# A minibinder at the arginine of a prolyl isomerase

Let us begin with an arginine, its long, charged side chain lying beside a pocket of oily and aromatic residues. It belongs to our target, a peptidyl-prolyl cis-trans isomerase, and facing it was a 63-residue minibinder. Every structure and shift in binding you will meet was computed, not measured.

The target: MTSAILNTNMGNITIEFFDEQAPNTVANFIKLAKADFYNGVKFHRVIKGFMVQGGDPLTKDDAKINLWGTGGPGYSFADEIHKDNKNDIGTIAMANSGPNTNGSQFFINTASNNFLDGKHTVFGKVVSGMEVITKIENTPTGTSDRPLTPVVIESITFK

The starting binder: MRRYDITPEEFEERVRRAREEYERAGESEINVFAFARRLWRRYGRGITYEQFSDIARRVIAEQ

Predicted starting complex, target first:
Amino acid sequence: MTSAILNTNMGNITIEFFDEQAPNTVANFIKLAKADFYNGVKFHRVIKGFMVQGGDPLTKDDAKINLWGTGGPGYSFADEIHKDNKNDIGTIAMANSGPNTNGSQFFINTASNNFLDGKHTVFGKVVSGMEVITKIENTPTGTSDRPLTPVVIESITFK
Amino acid sequence: MRRYDITPEEFEERVRRAREEYERAGESEINVFAFARRLWRRYGRGITYEQFSDIARRVIAEQ
Repeated sequence: MTSAILNTNMGNITIEFFDEQAPNTVANFIKLAKADFYNGVKFHRVIKGFMVQGGDPLTKDDAKINLWGTGGPGYSFADEIHKDNKNDIGTIAMANSGPNTNGSQFFINTASNNFLDGKHTVFGKVVSGMEVITKIENTPTGTSDRPLTPVVIESITFK
Repeated sequence: MRRYDITPEEFEERVRRAREEYERAGESEINVFAFARRLWRRYGRGITYEQFSDIARRVIAEQ
């Protein structure tokens, strides 16, 4: 069972991965994290009562704000929708633009969003720092649901 | 803010139309829910959060 800590400017979030259920998705996230891909990436889309979304490398560059939400790692990979694939509160799942378009963007569910279960691979759960997620969820937002004060993943560390 | 408030029935119909449009465009259900929340915030003063959330989730699940 692999775990990681998302060290953010609003506090730390510990994720426990579903290595067995979503092995390729978990492997992709870990690979990107260990390559410092997510360092400086923002939670660029926050919808209170629903989810908080991040993982777009374009969000490291404020000059590209009009493109935030369109970025990824330069490749796509297949969905891993498993029998226990539930977008319950506190789970982390892959954002996408249709079937088998997983890249680097992900979201953390702040409500039970089970209408997503057939289409968004759930690859882990928050085991510590849910209060940080709640703080992020409640941050004031503006255009395109963007936090008015940036919420930044400063680093990802592994246990 | 617009003074006109929509009924729950009208809200449901608008969300359903958006779901159909987003399906044709290949958009995720996340974007349908986000649309529903924006519509609710702008025009849904007489609709509780629970009503908006239940309607949106049900409309999306109808597929």

That arginine was the target's Arg45, and the pocket included its Phe50, Phe107, Leu116 and His120. The binder approached with a loop and its second and third helices. Every change was made to the binder, on the best design so far.

## Around the target's Phe50 and Phe115

We begin in the second helix, with leucine in place of Phe33 and glycine in place of Arg37. Relative to the start, this mutant was predicted to bind far worse, and it had no reliable docked position. The binder's Phe33 had rested against the target's Phe50 and Phe115, while Arg37 had reached Ile47 and the backbone of Lys48. Shrinking both presumably removed too much support, and glycine can also loosen a helix.

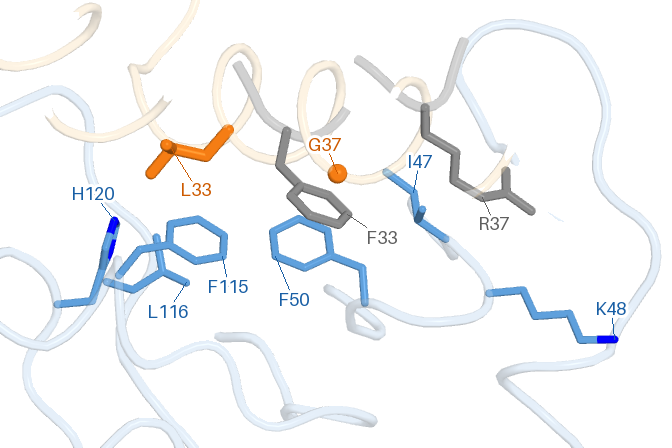
Leucine for Phe33 and glycine for Arg37 near the target's Ile47, Phe50 and Phe115, with old side chains gray, new ones orange and target residues blue. The close-ups each come from a single predicted structure, whose polar contacts are dashed; the text counts only contacts that most of the models share.

The binder bearing alanine in place of Glu29 and tyrosine in place of Phe33 was predicted to stick better, and became the best design so far. Tyrosine kept the aromatic packing, while alanine gave up contact with the target's Phe115 and a salt bridge to Lys119. Nearby, the binder's Ser28 traded a hydrogen bond to His120 for one to the Asn96 backbone, and Gly26 bonded to Gly98. Perhaps that resettled loop helped.

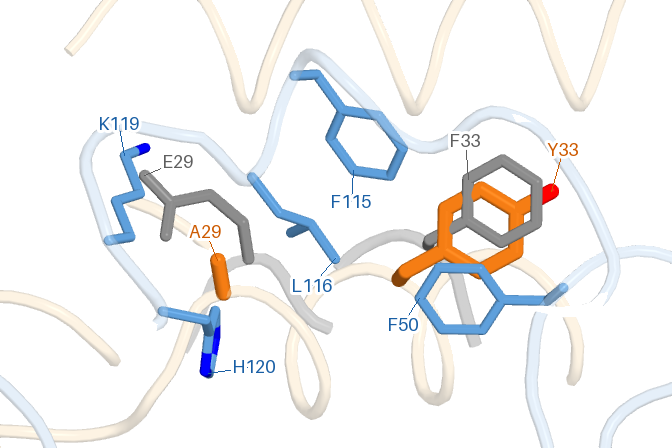
Alanine for Glu29 and tyrosine for Phe33, beside the target's Phe50, Phe115 and Lys119.

Swapping in valine in place of the loop's Ser28 and leucine in place of the third helix's Ala61 left a far weaker predicted binder, with no trustworthy pose. Serine had nestled against the target's Asn96, whereas Ala61 had only grazed Phe115. Branched valine may have crowded the loop, though leucine could share the blame.

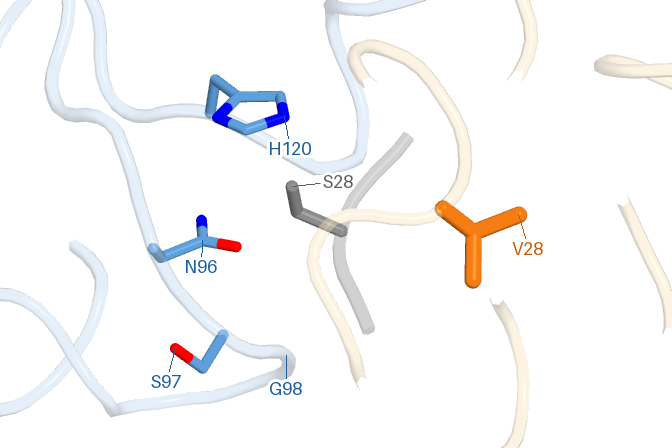
Valine for Ser28, near the target's Asn96, Ser97 and Gly98.

## The pocket and the Ile47 rim

The outcome of threonine in place of Ile30 and phenylalanine in place of Ile60 was a large predicted loss of binding, with the docking uncertain. From the second helix, Ile30 had filled the target's pocket, touching Phe50, Ala95, Phe107, Leu116 and His120. From the third, Ile60 had leaned on Phe115. Threonine probably underfilled the pocket, and the new ring may have been too bulky.

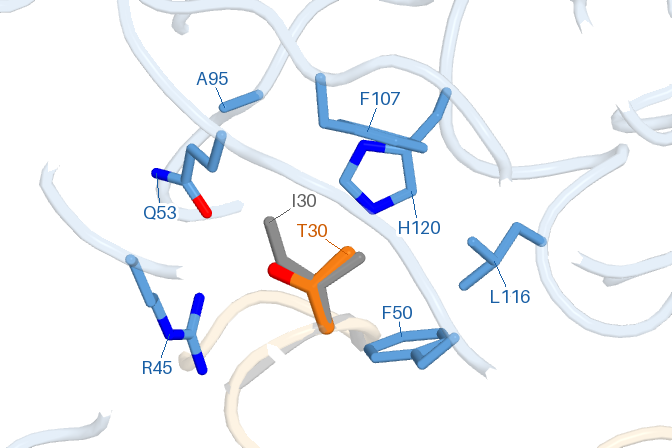
Threonine for Ile30, among the target's Phe50, Phe107, Leu116 and His120.

With glutamine in place of Arg37 and valine in place of Ile60, predicted binding suffered. Valine preserved the contact with the target's Phe115 and the backbone bond to Lys119. Glutamine bonded to the Lys48 backbone, but surrendered arginine's packing on Ile47 and its salt bridge to Asp145, which seemed the likelier cost.

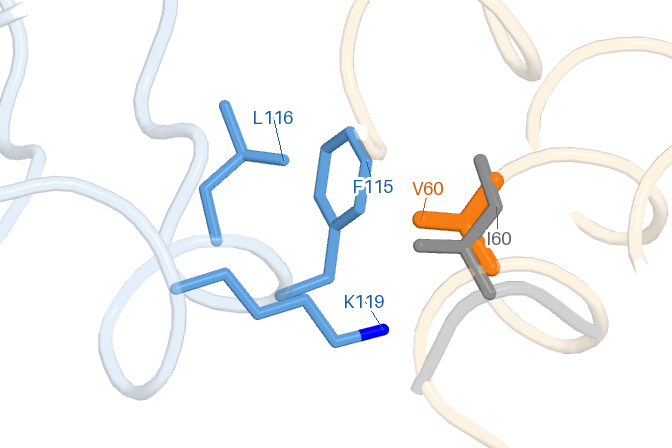
Valine for Ile60, beside the target's Phe115, Leu116 and Lys119.

Relative to the best design so far, glutamine in place of Ile30 with valine in place of Arg37 probably bound about the same, and was not kept. Notice that glutamine still lay against the target's Phe50, Phe107 and His120, while hydrogen-bonding to Arg45 and Gln53. A polar group was apparently tolerable here if it reached partners. Valine held on to Ile47, and the binder's Arg41 took over the bridge to Asp145.

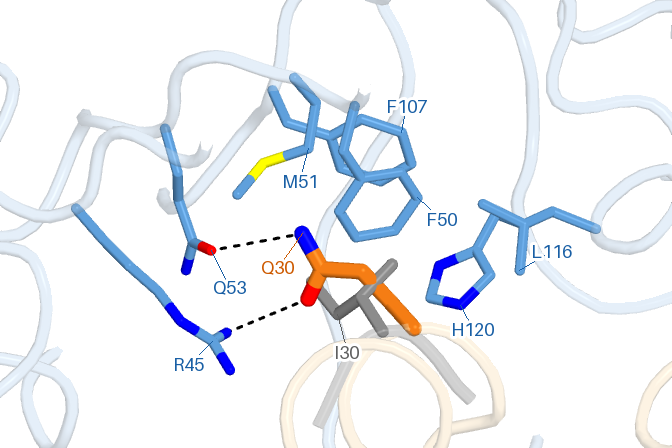
Glutamine for Ile30, with the target's Arg45, Phe50, Gln53 and His120.

The mutant bearing asparagine in place of Glu27 and tyrosine in place of Arg37 was predicted to hold the target better, and both changes went forward. The loop's residue 27 only brushed the target's Ser97 and Gly98, before and after. Tyrosine lay across Ile47 and Asp145, and the binder's Arg38 now paired with that aspartate, despite sitting near the positive Arg45. The rim seemed to gain a broad cover while keeping a charged partner.

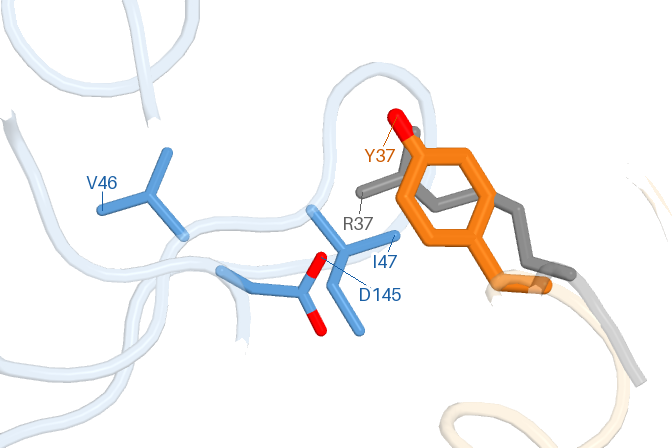
Tyrosine for Arg37, by the target's Val46, Ile47 and Asp145.

Putting phenylalanine in place of Tyr37 and leucine in place of Tyr49 gave a weaker predicted binder. Without the hydroxyl, the ring still covered the target's Ile47 but no longer met Asp145. In the third helix, leucine lost tyrosine's faint touch on Lys48 and Gly49. Either loss could have mattered.

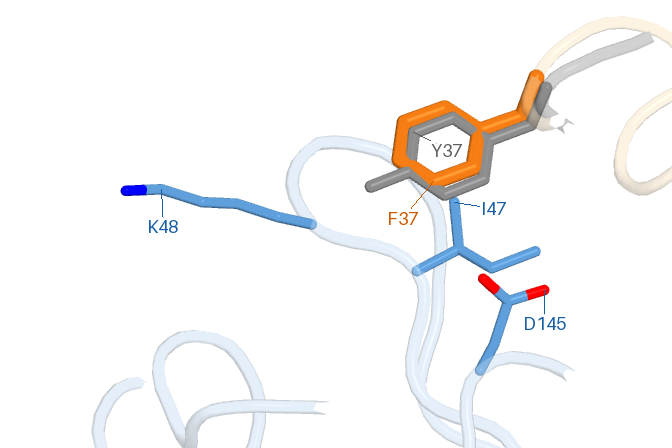
Phenylalanine for Tyr37, near the target's Ile47, Lys48 and Asp145.

The result of phenylalanine in place of Ile30 and leucine in place of Ala34 was a predicted loss of binding. The ring entered the target's pocket, exchanging Ala95 for Met51, while leucine merely skimmed Arg45, Ile47 and Asp145. Meanwhile the binder's Ser28 came away from Asn96 and Ser97, suggesting that the added bulk displaced the loop.

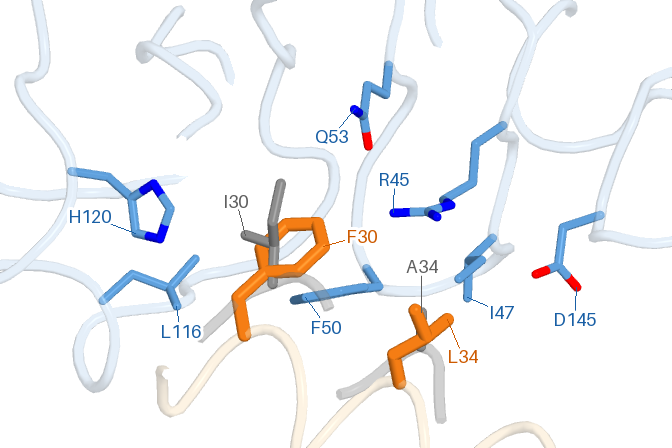
Phenylalanine for Ile30 and leucine for Ala34, near the target's Arg45, Ile47, Phe50 and His120.

## Arg45 and the flanking loops

As for histidine in place of Asn31 and proline in place of Tyr49, predicted binding suffered badly. In the second helix, Asn31 had hydrogen-bonded to the target's Arg45, and histidine found no lasting partner. Neither did proline, which may also have disturbed the third helix.

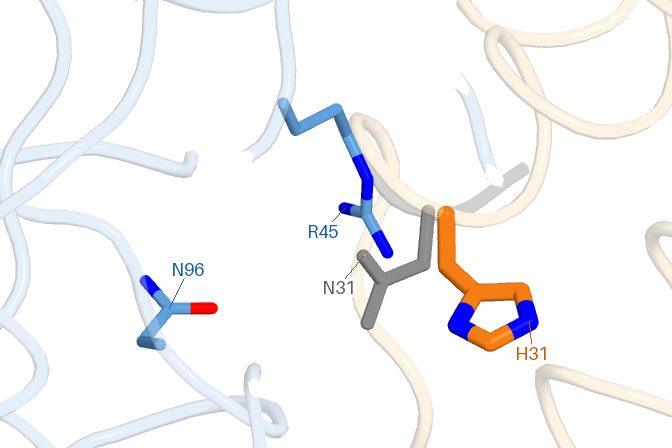
Histidine for Asn31, near the target's Arg45 and Asn96.

Compared with the best design so far, methionine in place of Tyr33 with leucine in place of Arg57 was expected to bind far worse, and no convincing complex emerged. From the third helix, Arg57 had bonded to the target's Asn113 and the backbones of Gly49 and Ser112, while lying on Phe115. Leucine's side chain cannot hydrogen-bond, and methionine offered no ring to Phe50 and Phe115, so two supports probably weakened together.

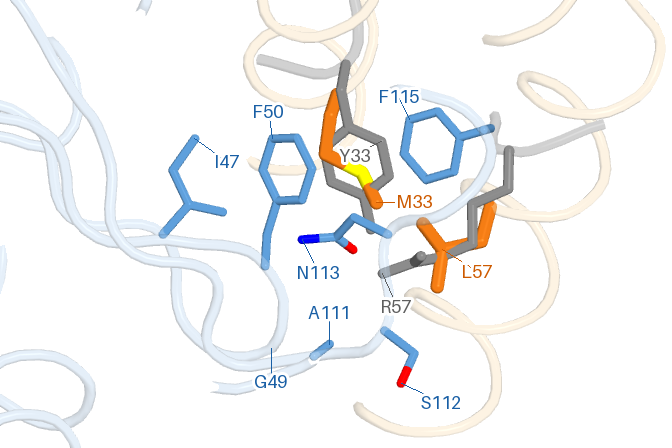
Leucine for Arg57 and methionine for Tyr33, near the target's Phe50, Ser112, Asn113 and Phe115.

The binder carrying asparagine in place of Ser28 and phenylalanine in place of Arg41 stuck far worse in the prediction. Asparagine still bonded to the target's Asn96, though no longer to its backbone, and touched His120 instead of Ser97. The second helix's Arg41 had only brushed Thr141, and phenylalanine made no stable contact. These modest shifts did not explain so large a drop.

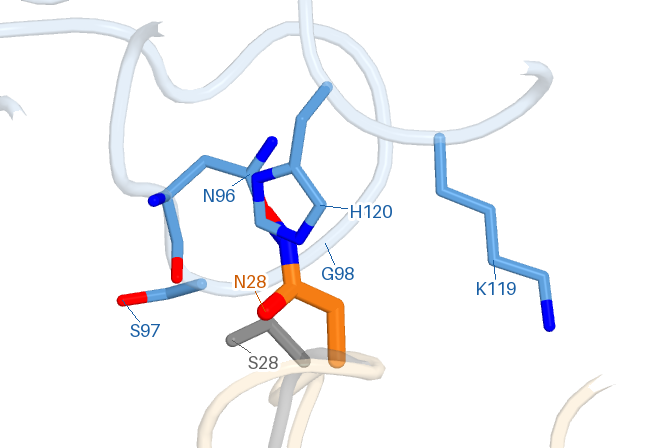
Asparagine for Ser28, near the target's Asn96, Ser97 and His120.

Introducing glycine in place of Ala29 and arginine in place of Tyr37 left a weaker predicted binder. Glycine lost alanine's packing against the target's Lys119. Arginine recovered its old bridge to Asp145, but the binder's Arg38 lost its own. This was consistent with tyrosine suiting the rim better, although glycine clouded the comparison.

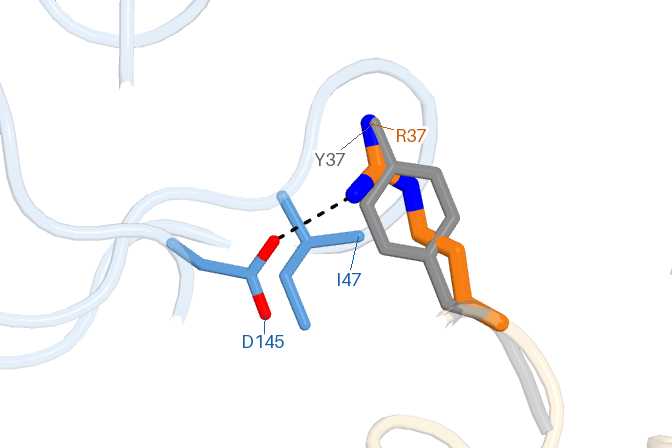
Arginine for Tyr37, beside the target's Ile47 and Asp145.

The outcome of glycine in place of Ser28 and aspartate in place of Asn31 was a predicted gain in binding, giving a new best design so far. Glycine met the target's Asn96 backbone to backbone, with no side chain to accommodate. Aspartate turned the hydrogen bond with Arg45 into a salt bridge. Both made chemical sense, and neither was tested alone.

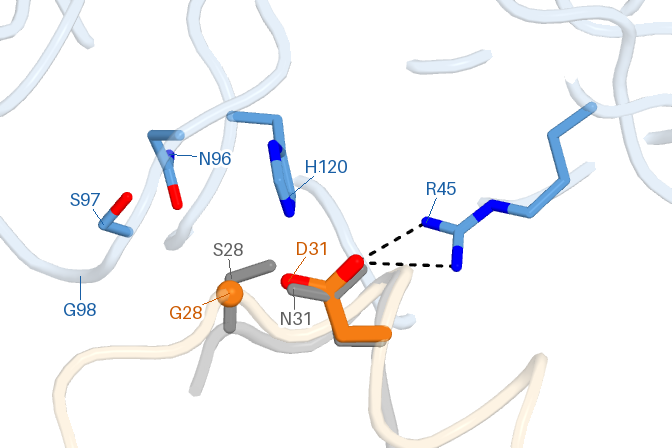
Glycine for Ser28 and aspartate for Asn31, near the target's Arg45 and Asn96.

## The pocket and its Phe115 and Lys119 edge

With asparagine in place of Ile30 and lysine in place of Ile60, predicted binding fell sharply, and the binder could not be placed with confidence. Asparagine, shorter than the tolerated glutamine, perhaps buried its amide without reaching the target's Arg45 and Gln53. Lysine, for its part, put a positive charge where isoleucine had sat beside Phe115 and Lys119.

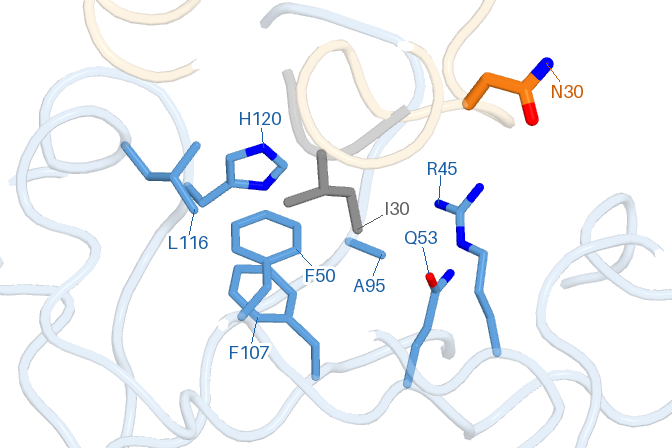
Asparagine for Ile30, overlaid on the earlier design's pose among the target's Arg45, Phe50, Gln53 and Phe107.

Against the best design so far, alanine in place of Gly26 with valine in place of Arg57 probably bound far worse. Alanine, like glycine, scarcely touched the target. Valine still reached the target's Phe115, but the bonds to Ser112 and Asn113 vanished, as did the bridge from the binder's Arg41 to Asp145. Packing alone seemed insufficient at position 57.

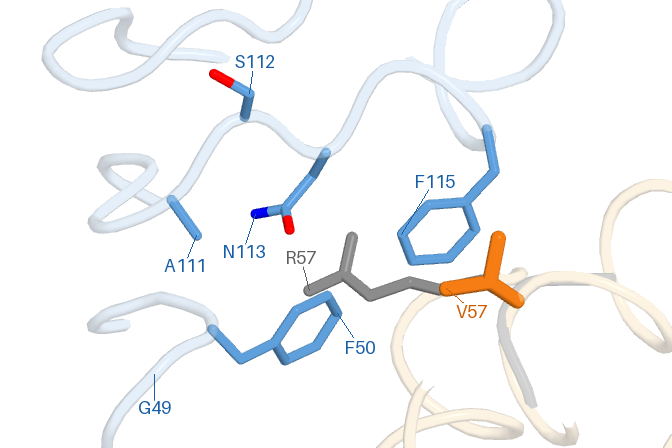
Valine for Arg57, near the target's Ser112, Asn113 and Phe115.

The mutant bearing serine in place of Ala29 and aspartate in place of Tyr37 was predicted to stick far worse. Serine loosened the contact with the target's Lys119. Aspartate still touched Ile47 but sat close to Asp145, where like charges presumably repelled, and the binder's Gly28 lost its bond to Asn96.

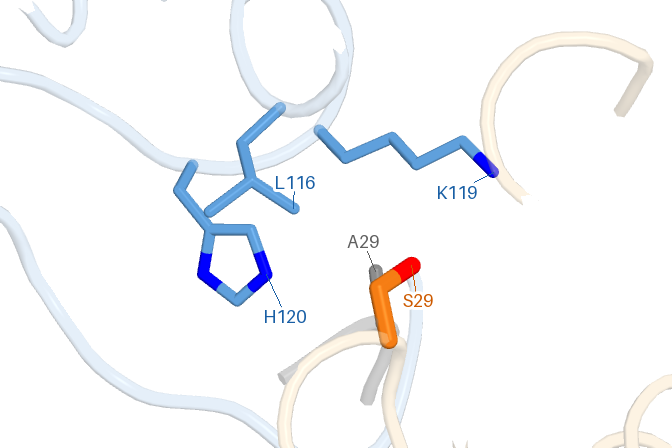
Serine for Ala29, near the target's Leu116, Lys119 and His120.

## The whole interface

The best design overall carried Asn27, Gly28, Ala29, Asp31, Tyr33 and Tyr37. It was predicted to bind far better than the start, with a confidently modelled interface.

Its sequence: MRRYDITPEEFEERVRRAREEYERAGNGAIDVYAFAYRLWRRYGRGITYEQFSDIARRVIAEQ

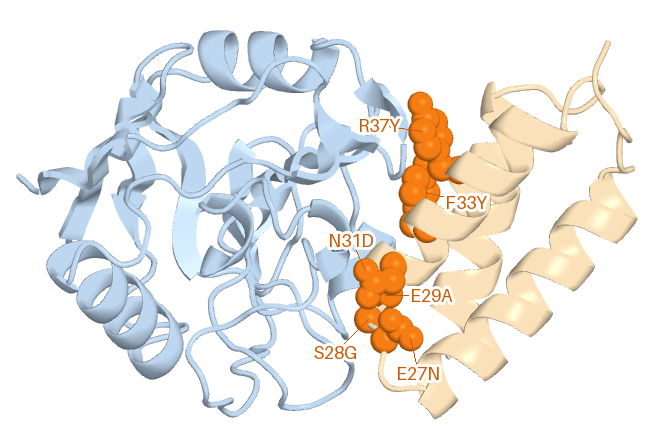
The final complex, with the target pale blue, the binder pale orange and side chains differing from the start as orange spheres.

So what did this target want? Because changes came in pairs, each preference is an inference. The predictions favored isoleucine at binder position 30 to fill the pocket, with glutamine a possible alternative, and an aromatic ring at 33 against the target's Phe50 and Phe115. They favored aspartate at 31 opposite Arg45, and tyrosine at 37 across Ile47 and Asp145, with the binder's Arg38 and Arg41 pairing with that aspartate. Small residues suited 28 and 29, glycine against the target's Asn96 and alanine against Lys119. On the third helix, they favored arginine at 57 for bonds to Ser112 and Asn113, and isoleucine at 60 on Phe115.

The predictions argued against short polar residues or a bulky ring at 30, anything larger than serine at 28, negative charge at 37, a ring or charge at 60, and giving up the aromatic at 33 or the arginine at 57.